The target is an EVE domain-containing protein from Planctomycetota: MAGKKHWLFKQEPGCYAWGQLLAEGSTWWDGVANALACKHLLAIRPDDCIFFYHTGKEKAVVGEMRAIRGPQVPPGGPADARPTVQVAPVCPLPRPVTLTEIKADPLLAGWDLVRLPRLSVLPVSLQQWQRVWELAKTDV

The starting design is a 67-residue minibinder: QRSTPEELAAARRLARLGNFNFEAALEYNGGDARAVVRAFWEAFERRARYGEPPTPEAERLFERVLQ

Modelled complex:
Amino acid sequence: MAGKKHWLFKQEPGCYAWGQLLAEGSTWWDGVANALACKHLLAIRPDDCIFFYHTGKEKAVVGEMRAIRGPQVPPGGPADARPTVQVAPVCPLPRPVTLTEIKADPLLAGWDLVRLPRLSVLPVSLQQWQRVWELAKTDV
Amino acid sequence: QRSTPEELAAARRLARLGNFNFEAALEYNGGDARAVVRAFWEAFERRARYGEPPTPEAERLFERVLQ
């Protein structure tokens, strides 16, 4: 009940897009190798909330997903396999919220999304989560 | 090359077997049933790495469509 945490996962849409997650209904989120990102993955628990962020040209939060299983290291995977979390889509944002908007927003300027551009799995405070949703509900 | 009814039926059955969203997958893949079947096979392969292999029925359907 208490204490659902909020996260953001980055993915290049040419590699795995929000639309593919909608088509598949769930996926094990793999390919995360950075040590800090892996540490964040290990802190995720089922029912935690996660933004889906498209990198590349789009550079935007596009949807919300939820952790449904994990974290775990794949049981039959390579010896150096890294942890993963299974996620399922919840809903698209009413519109994408771009990195440009996020950088310009004084409530979001201190967020690791802005400060650590190479980090692909990062925490989101409740206030940051709420602000992104507020932006998604307003016209640009 | 347009998708055949057989290819579409196989993609739809694979969606049921994998609990995938057939309509979303078809839309995402531009109406190409073979692309949908390939995408679902890739999804099953990812699941297999986490102890969730496809059923024999799903494997036979993939073989029929992707040969």

The site centres on a short target helix running from Trp18 to Glu24, with Trp28 and Asp30 in the loop beyond it. The binder meets this helix with the loop carrying its Phe20 and Asn21 and with its second helix, while its third helix reaches from target Glu24 toward Trp28 and Asp30.

Nothing here is measured; every structure and outcome is a computed prediction. Each mutant is made from the parent, meaning the best design so far, and all mutations are in the binder.

## Mutant 1: Ala43 to Tyr

Ala43, in the binder's third helix, rests against target Glu24. Grafting Tyr onto this position is predicted to loosen the parent's grip greatly. No reliable pose emerges, but a large ring plausibly cannot fit where a methyl group already meets the target.

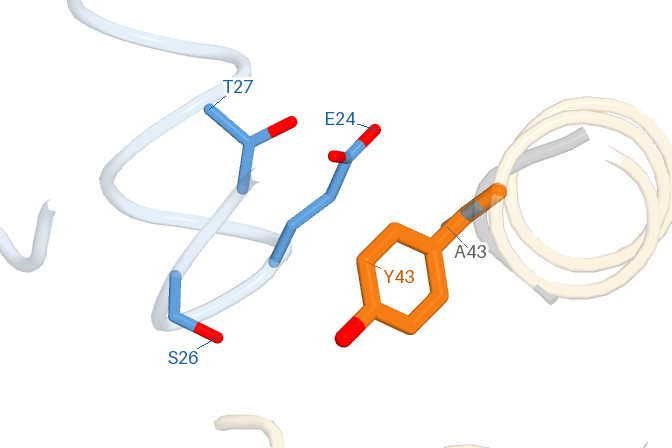
Ala43 to Tyr, laid onto the parent's pose, with the old side chain gray, the new one orange, and target Glu24, Ser26 and Thr27 blue. These views use one predicted model apiece and draw its polar contacts as dashes; the description keeps to bonds found in a majority of the models.

## Mutant 2: Asn19 to Gly, Asn21 to Asp

In the binder's loop, Asn19 grazes target Glu24, while Asn21 lies against target Ala23 and shares a backbone hydrogen bond with it. Assuming the binder acquires both mutations, the complex is expected to be less stable. Its new contacts are uncertain. Glycine may loosen the loop, or aspartate may be repelled by target Glu24.

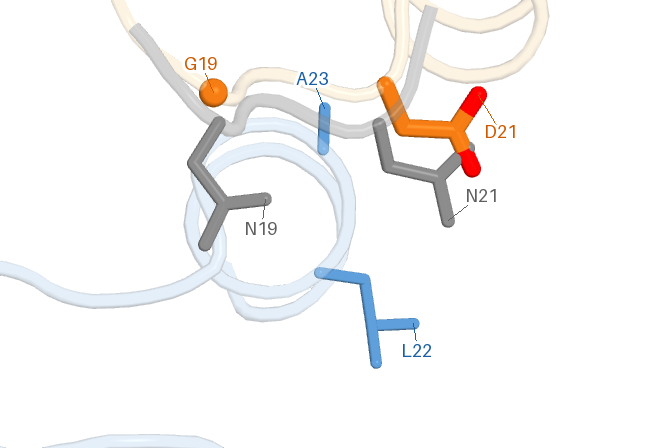
Asn19 to Gly and Asn21 to Asp, with target Leu22 and Ala23.

## Mutant 3: Phe20 to Arg

Phe20, in the same loop, leans on target Glu24. With Arg here, predicted binding suffers badly, and the binder cannot be placed with confidence. A nearby acid does not guarantee a salt bridge, and this position may prefer nonpolar contact with the glutamate's carbon chain.

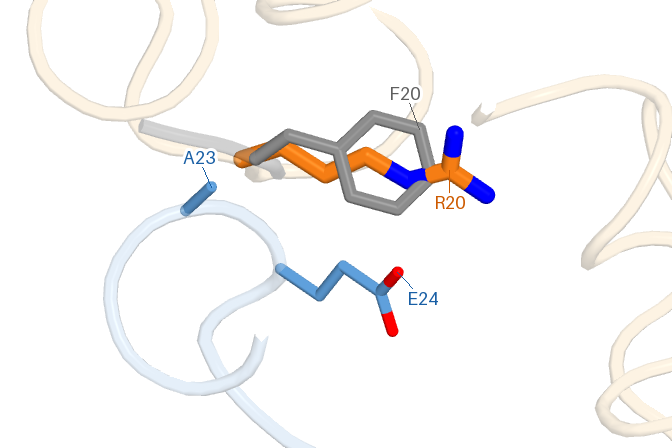
Phe20 to Arg, laid onto the parent's pose, with target Ala23 and Glu24.

## Mutant 4: Phe20 to Arg, Arg46 to Gly

Both old residues meet target Glu24, Phe20 by packing and Arg46 through a salt bridge from the third helix. The pair of mutations makes predicted binding much weaker, again without a dependable pose. Arg20 is already damaging alone, so the cost of Gly46 cannot be read from this mutant.

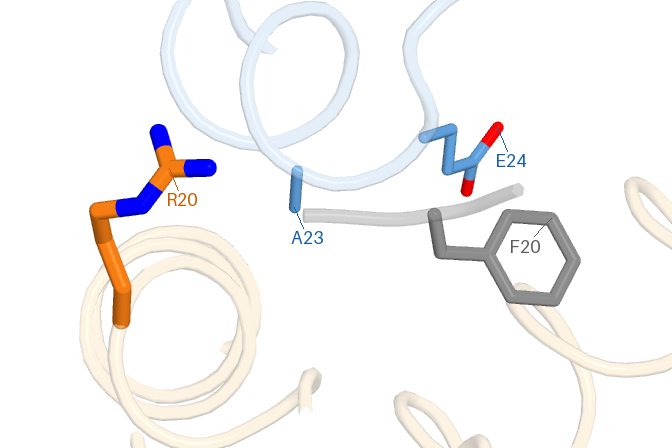
Phe20 to Arg, overlaid on the parent's pose, beside target Ala23 and Glu24.

## Mutant 5: Phe20 to Met

Here the ring lying on target Glu24 gives way to a flexible, unbranched side chain. Taken on its own, Phe20 to Met appears to favor binding in the model, and this mutant becomes the parent. Met20 touches the same glutamate, so the contacts do not explain the gain, though methionine may settle against it more easily.

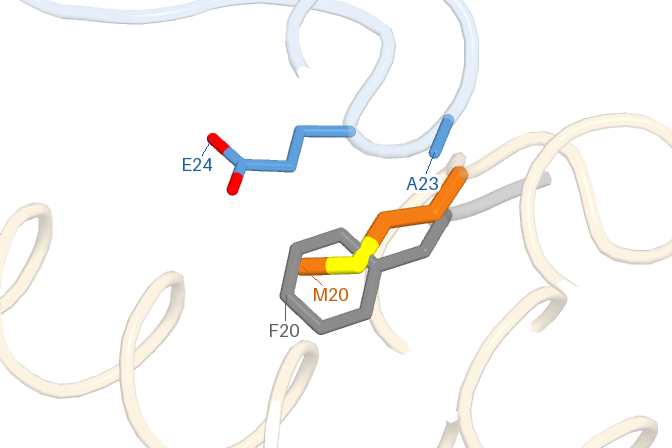
Phe20 to Met, with target Ala23 and Glu24.

## Mutant 6: Met20 to Ile, Ala24 to Val

Met20 contacts target Glu24, and Ala24, in the binder's second helix, contacts target Leu22. Grafting both mutations onto the parent sharply loosens its modelled grip, leaving no trustworthy pose. Both new side chains branch next to the backbone, and either could crowd a close-fitting surface.

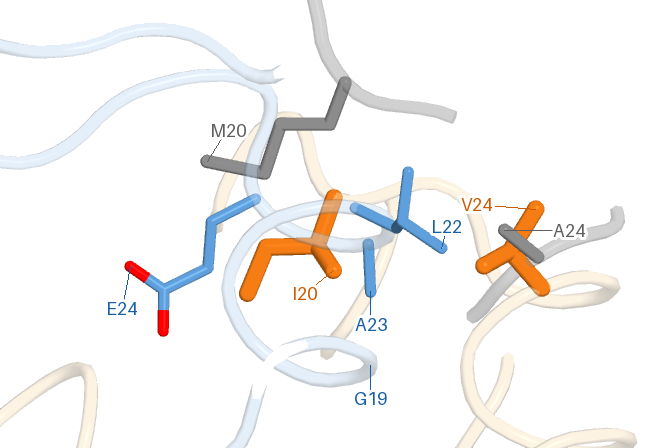
Met20 to Ile and Ala24 to Val, with target Gly19, Leu22, Ala23 and Glu24.

## Mutant 7: Met20 to Val, Asn21 to Asp

Met20 lies on target Glu24, while Asn21 holds the backbone of target Ala23. If the binder acquires these mutations, the complex is predicted to be far less stable. The geometry is unresolved. Asp21 also appears in the unfavorable second mutant, which casts suspicion on its charge without separating it from Val20.

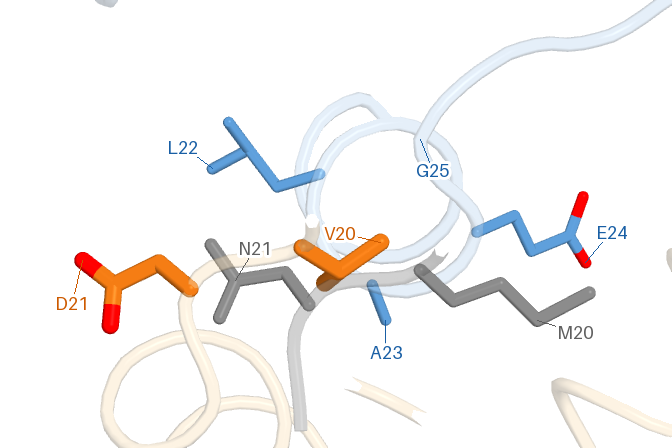
Met20 to Val and Asn21 to Asp, with target Leu22 through Gly25.

## Mutant 8: Tyr50 to Arg

Tyr50, in the third helix, nestles against target Trp28, Pro74 and Thr84 and hydrogen-bonds to Asp30. With Arg in its place, computed binding suffers heavily. Arg50 still touches target Trp28 and Pro74 and forms a salt bridge with Asp30, but loses Thr84. Binder Arg47 also loses its hydrogen bond to the target Glu24 backbone, and binder Glu52 its salt bridge to target Arg69. These losses probably outweigh the new charge pair.

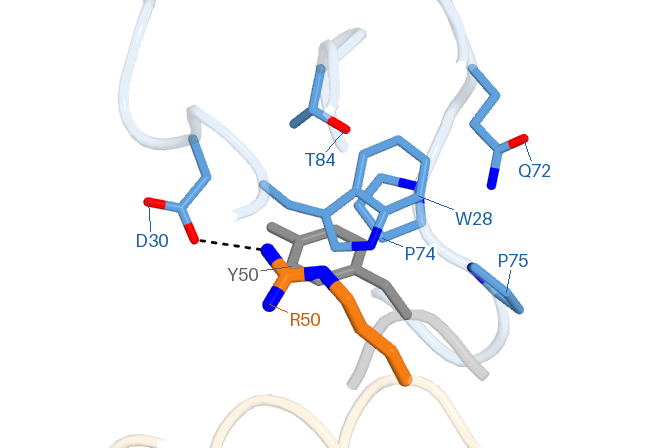
Tyr50 to Arg, with target residues including Trp28, Asp30, Pro74 and Thr84.

## Mutant 9: Ala39 to Met, Glu42 to Thr

In the third helix, Ala39 only brushes target Glu24, and Glu42 has no lasting contact. Together the mutations make predicted binding stronger, and both are carried forward.

Met39 reaches target Gln20 and Ala23, while Thr42 finds no steady partner. Binder Arg46 moves its salt bridge from target Glu24 to Asp30 and meets Trp28, and binder Tyr50 loses its hydrogen bond. The gain could come from added packing, from removing a negative charge near an acidic site, or both.

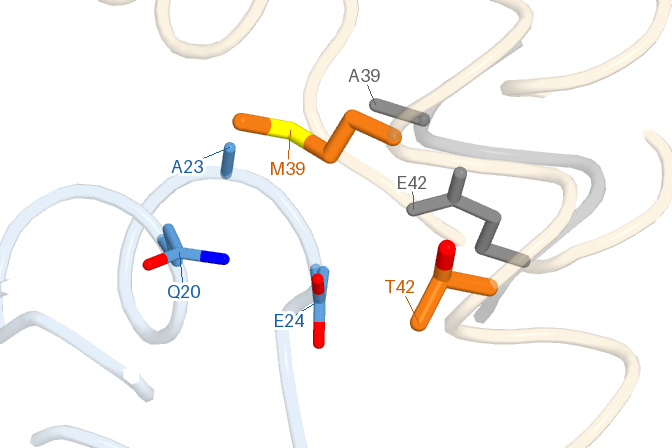
Ala39 to Met and Glu42 to Thr, with target Gln20, Ala23 and Glu24.

## Mutant 10: Ala24 to Gly, Arg49 to Gln

Binder Ala24 now sits against target Ala23, and Arg49, in the third helix, forms a salt bridge with target Asp30. Taken together, these mutations appear to strongly disfavor binding in the model. Gly24 hardly reaches its partner, and Gln49 merely skims target Pro74 through Gly76. Lost packing, a less stable helix and the missing bridge could each contribute.

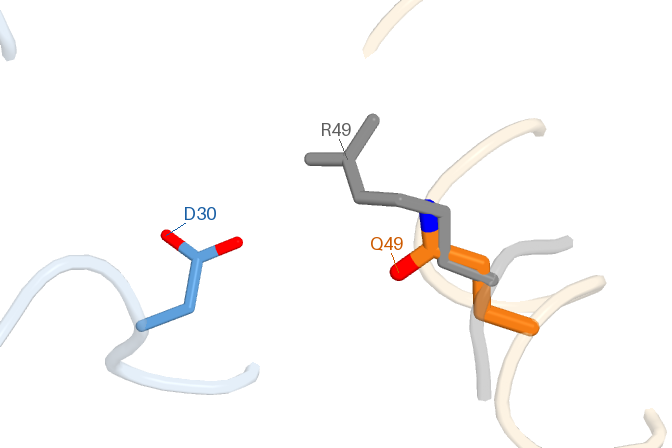
Arg49 to Gln, with target Asp30.

## Mutant 11: Tyr50 to Arg

In the current parent, Tyr50 lies against target Trp28, Asp30, Pro74 and Thr84. Grafting Arg onto this background is predicted to loosen the grip greatly. The binder shifts, and Arg50 makes only glancing contact with target Asp30 and Gly76. It seems that nothing compensates for the ring's broad packing.

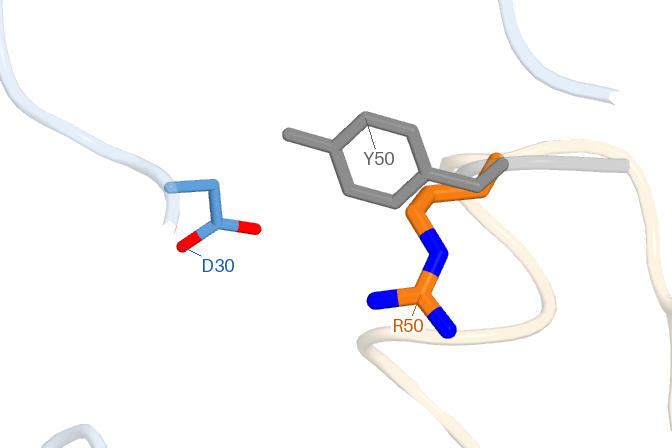
Tyr50 to Arg near target Asp30, with the parent laid onto the new pose.

## Mutant 12: Met39 to Asn

Met39 covers target Gln20 and Ala23. Assuming the binder acquires Asn here, the complex is expected to be less stable. The shorter, polar side chain just grazes target Glu24. Since Thr42 stays, this suggests that methionine's reach and nonpolar surface matter in themselves.

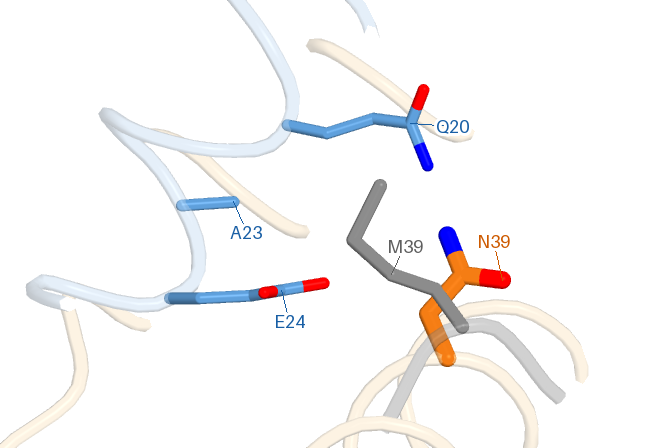
Met39 to Asn, with target Gln20, Ala23 and Glu24.

## Mutant 13: Glu27 to Arg

Glu27, in the second helix, has no steady contact with the target. As for reversing its charge, predicted binding is essentially unaffected, and the parent is kept. Arg27 finds no partner either, so the position probably lies outside the interface.

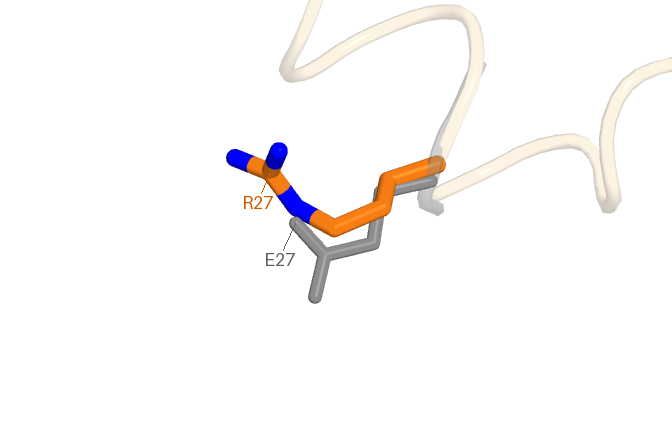
Glu27 to Arg, with no target residue close enough to draw.

## Mutant 14: Met20 to Val, Ala25 to Leu

Met20 rests on target Glu24, and Ala25, in the second helix, lightly touches target Ala23. These mutations make computed binding much weaker, with no credible pose to inspect. Valine may fit the loop poorly, or leucine may be too bulky so near the target helix.

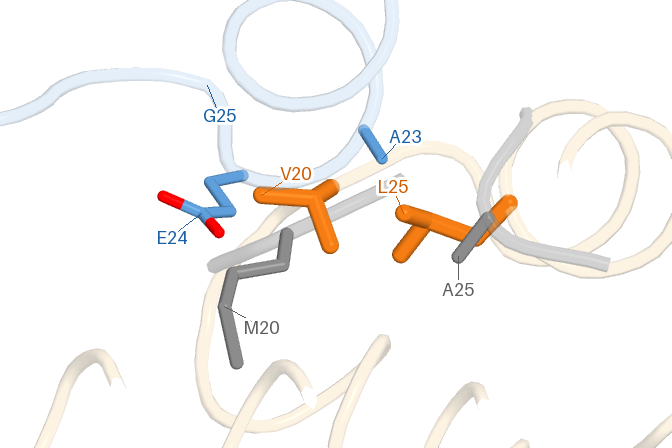
Met20 to Val and Ala25 to Leu, laid onto the parent's pose, with target Ala23, Glu24 and Gly25.

## Mutant 15: Asn21 to Thr, Phe40 to Trp

Asn21 pairs backbone to backbone with target Ala23, which Phe40 just reaches from the third helix. Taken as a pair, the mutations are predicted to strongly disfavor binding. Thr21 hydrogen-bonds to the backbone of target Leu22 and Trp40 to that of Ala23, but the original backbone pairing disappears, and binder Met39 leaves target Gln20. The new bonds apparently do not repay the disturbed fit, whichever mutation causes it.

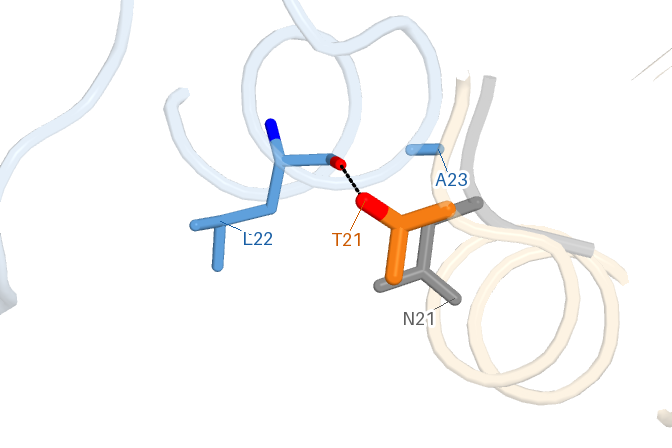
Asn21 to Thr, with target Leu22 and Ala23.

## Mutant 16: Glu52 to Met

Glu52, in the loop after the third helix, forms a salt bridge with target Arg69. Grafting Met onto this position greatly loosens the predicted grip. Met52 has no lasting contact, and binder Tyr50 slips off target Thr84, suggesting that the bridge steadies this end of the parent's interface.

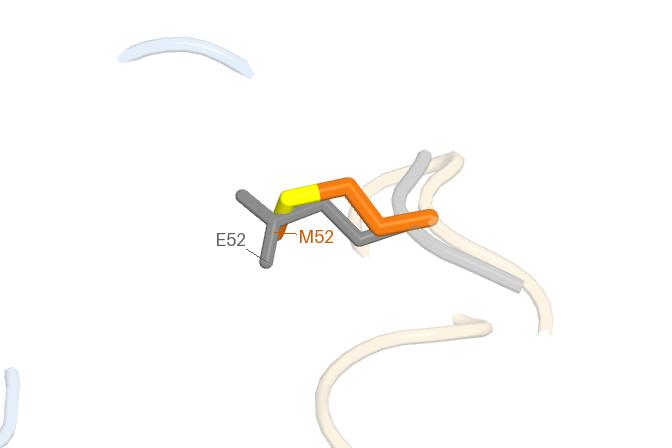
Glu52 to Met, with the parent laid onto the new pose and no target residue near enough to draw.

## Mutant 17: Ala43 to Ser, Tyr50 to Arg

Ala43 touches target Glu24, and Tyr50 lies against target Trp28, Asp30, Pro74 and Thr84. Assuming the binder acquires both mutations, the complex is predicted to be more stable, and this mutant becomes the parent.

The pose shifts. Ser43 hydrogen-bonds to target Gln20, while Arg50 bonds to the backbone of target Trp28 and forms a salt bridge with Asp30. Arg50 alone is strongly unfavorable in the same parent, so Ser43 probably supports a pose in which the arginine can reach its partners. Whether serine would help alone is untested.

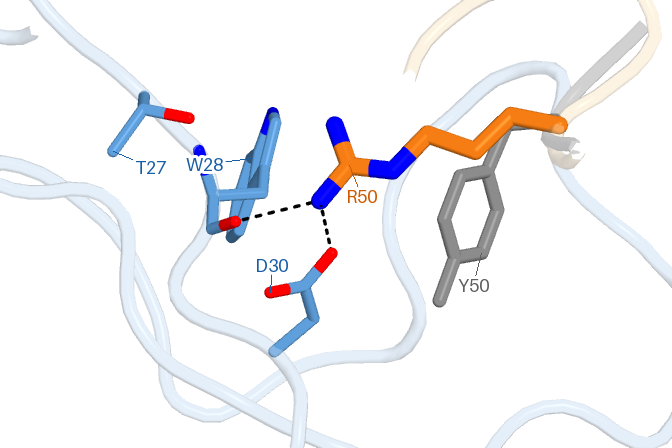
Tyr50 to Arg, with the parent laid onto the new pose, beside target Thr27, Trp28 and Asp30.

## Mutant 18: Arg46 to Ile

Arg46 now lies on target Tyr16, forms salt bridges with Glu24 and Asp30, and hydrogen-bonds to Thr27 and the Trp28 backbone. With Ile here, predicted binding suffers. Only the packing against target Tyr16 survives, so the likely cost is the polar network, which a hydrocarbon side chain cannot maintain.

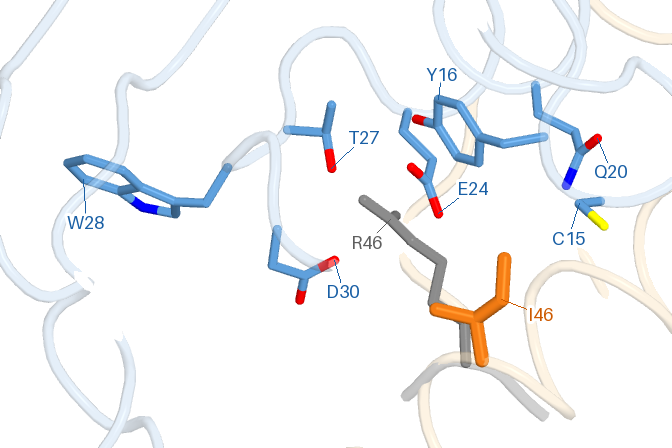
Arg46 to Ile, with target residues including Tyr16, Glu24, Thr27, Trp28 and Asp30.

## What this target wants from a binder

The best design is mutant 17, predicted to bind far better than the start. It carries Phe20 to Met, Ala39 to Met, Glu42 to Thr, Ala43 to Ser and Tyr50 to Arg.

Its sequence is: QRSTPEELAAARRLARLGNMNFEAALEYNGGDARAVVRMFWTSFERRARRGEPPTPEAERLFERVLQ

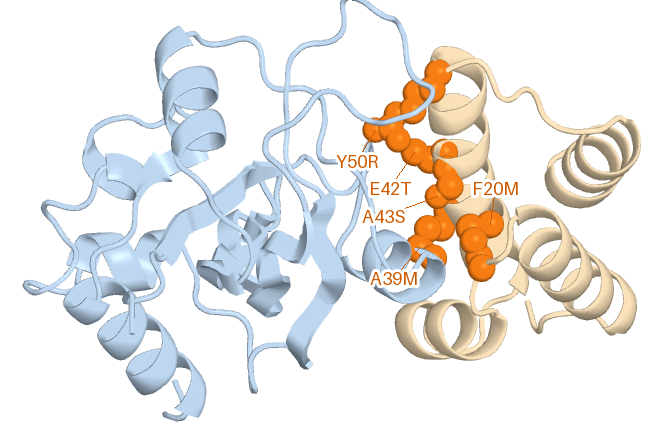
The final complex, with the target pale blue, the binder pale orange, and side chains that differ from the start as orange spheres.

Along the target helix, the predictions favor close, adaptable packing. Binder Met20 covers target Ala23 and Glu24, Met39 covers target Gly19 and Gln20, and the ring of Tyr28 meets target Trp18 and Gly19. Smaller binder residues complete the fit: Asn21 pairs with the backbone of target Ala23, Ser43 bonds to target Gln20, and Thr42 touches target Cys15.

Opposite target Glu24 and Asp30, the predictions favor arginines at binder positions 46, 47 and 50. Arg50 is favored only alongside Ser43; with Ala43, tyrosine does much better. Binder Glu52 matters in the earlier pose, although its salt bridge is not among the final contacts.

The predictions argue against a large ring at binder position 43, arginine at 20, a short polar residue at 39 and a nonpolar replacement for Arg46. Ile or Val at 20 and changes to Asn21, Ala24, Ala25, Phe40 or Arg49 also deserve caution, though that evidence comes only from double mutants.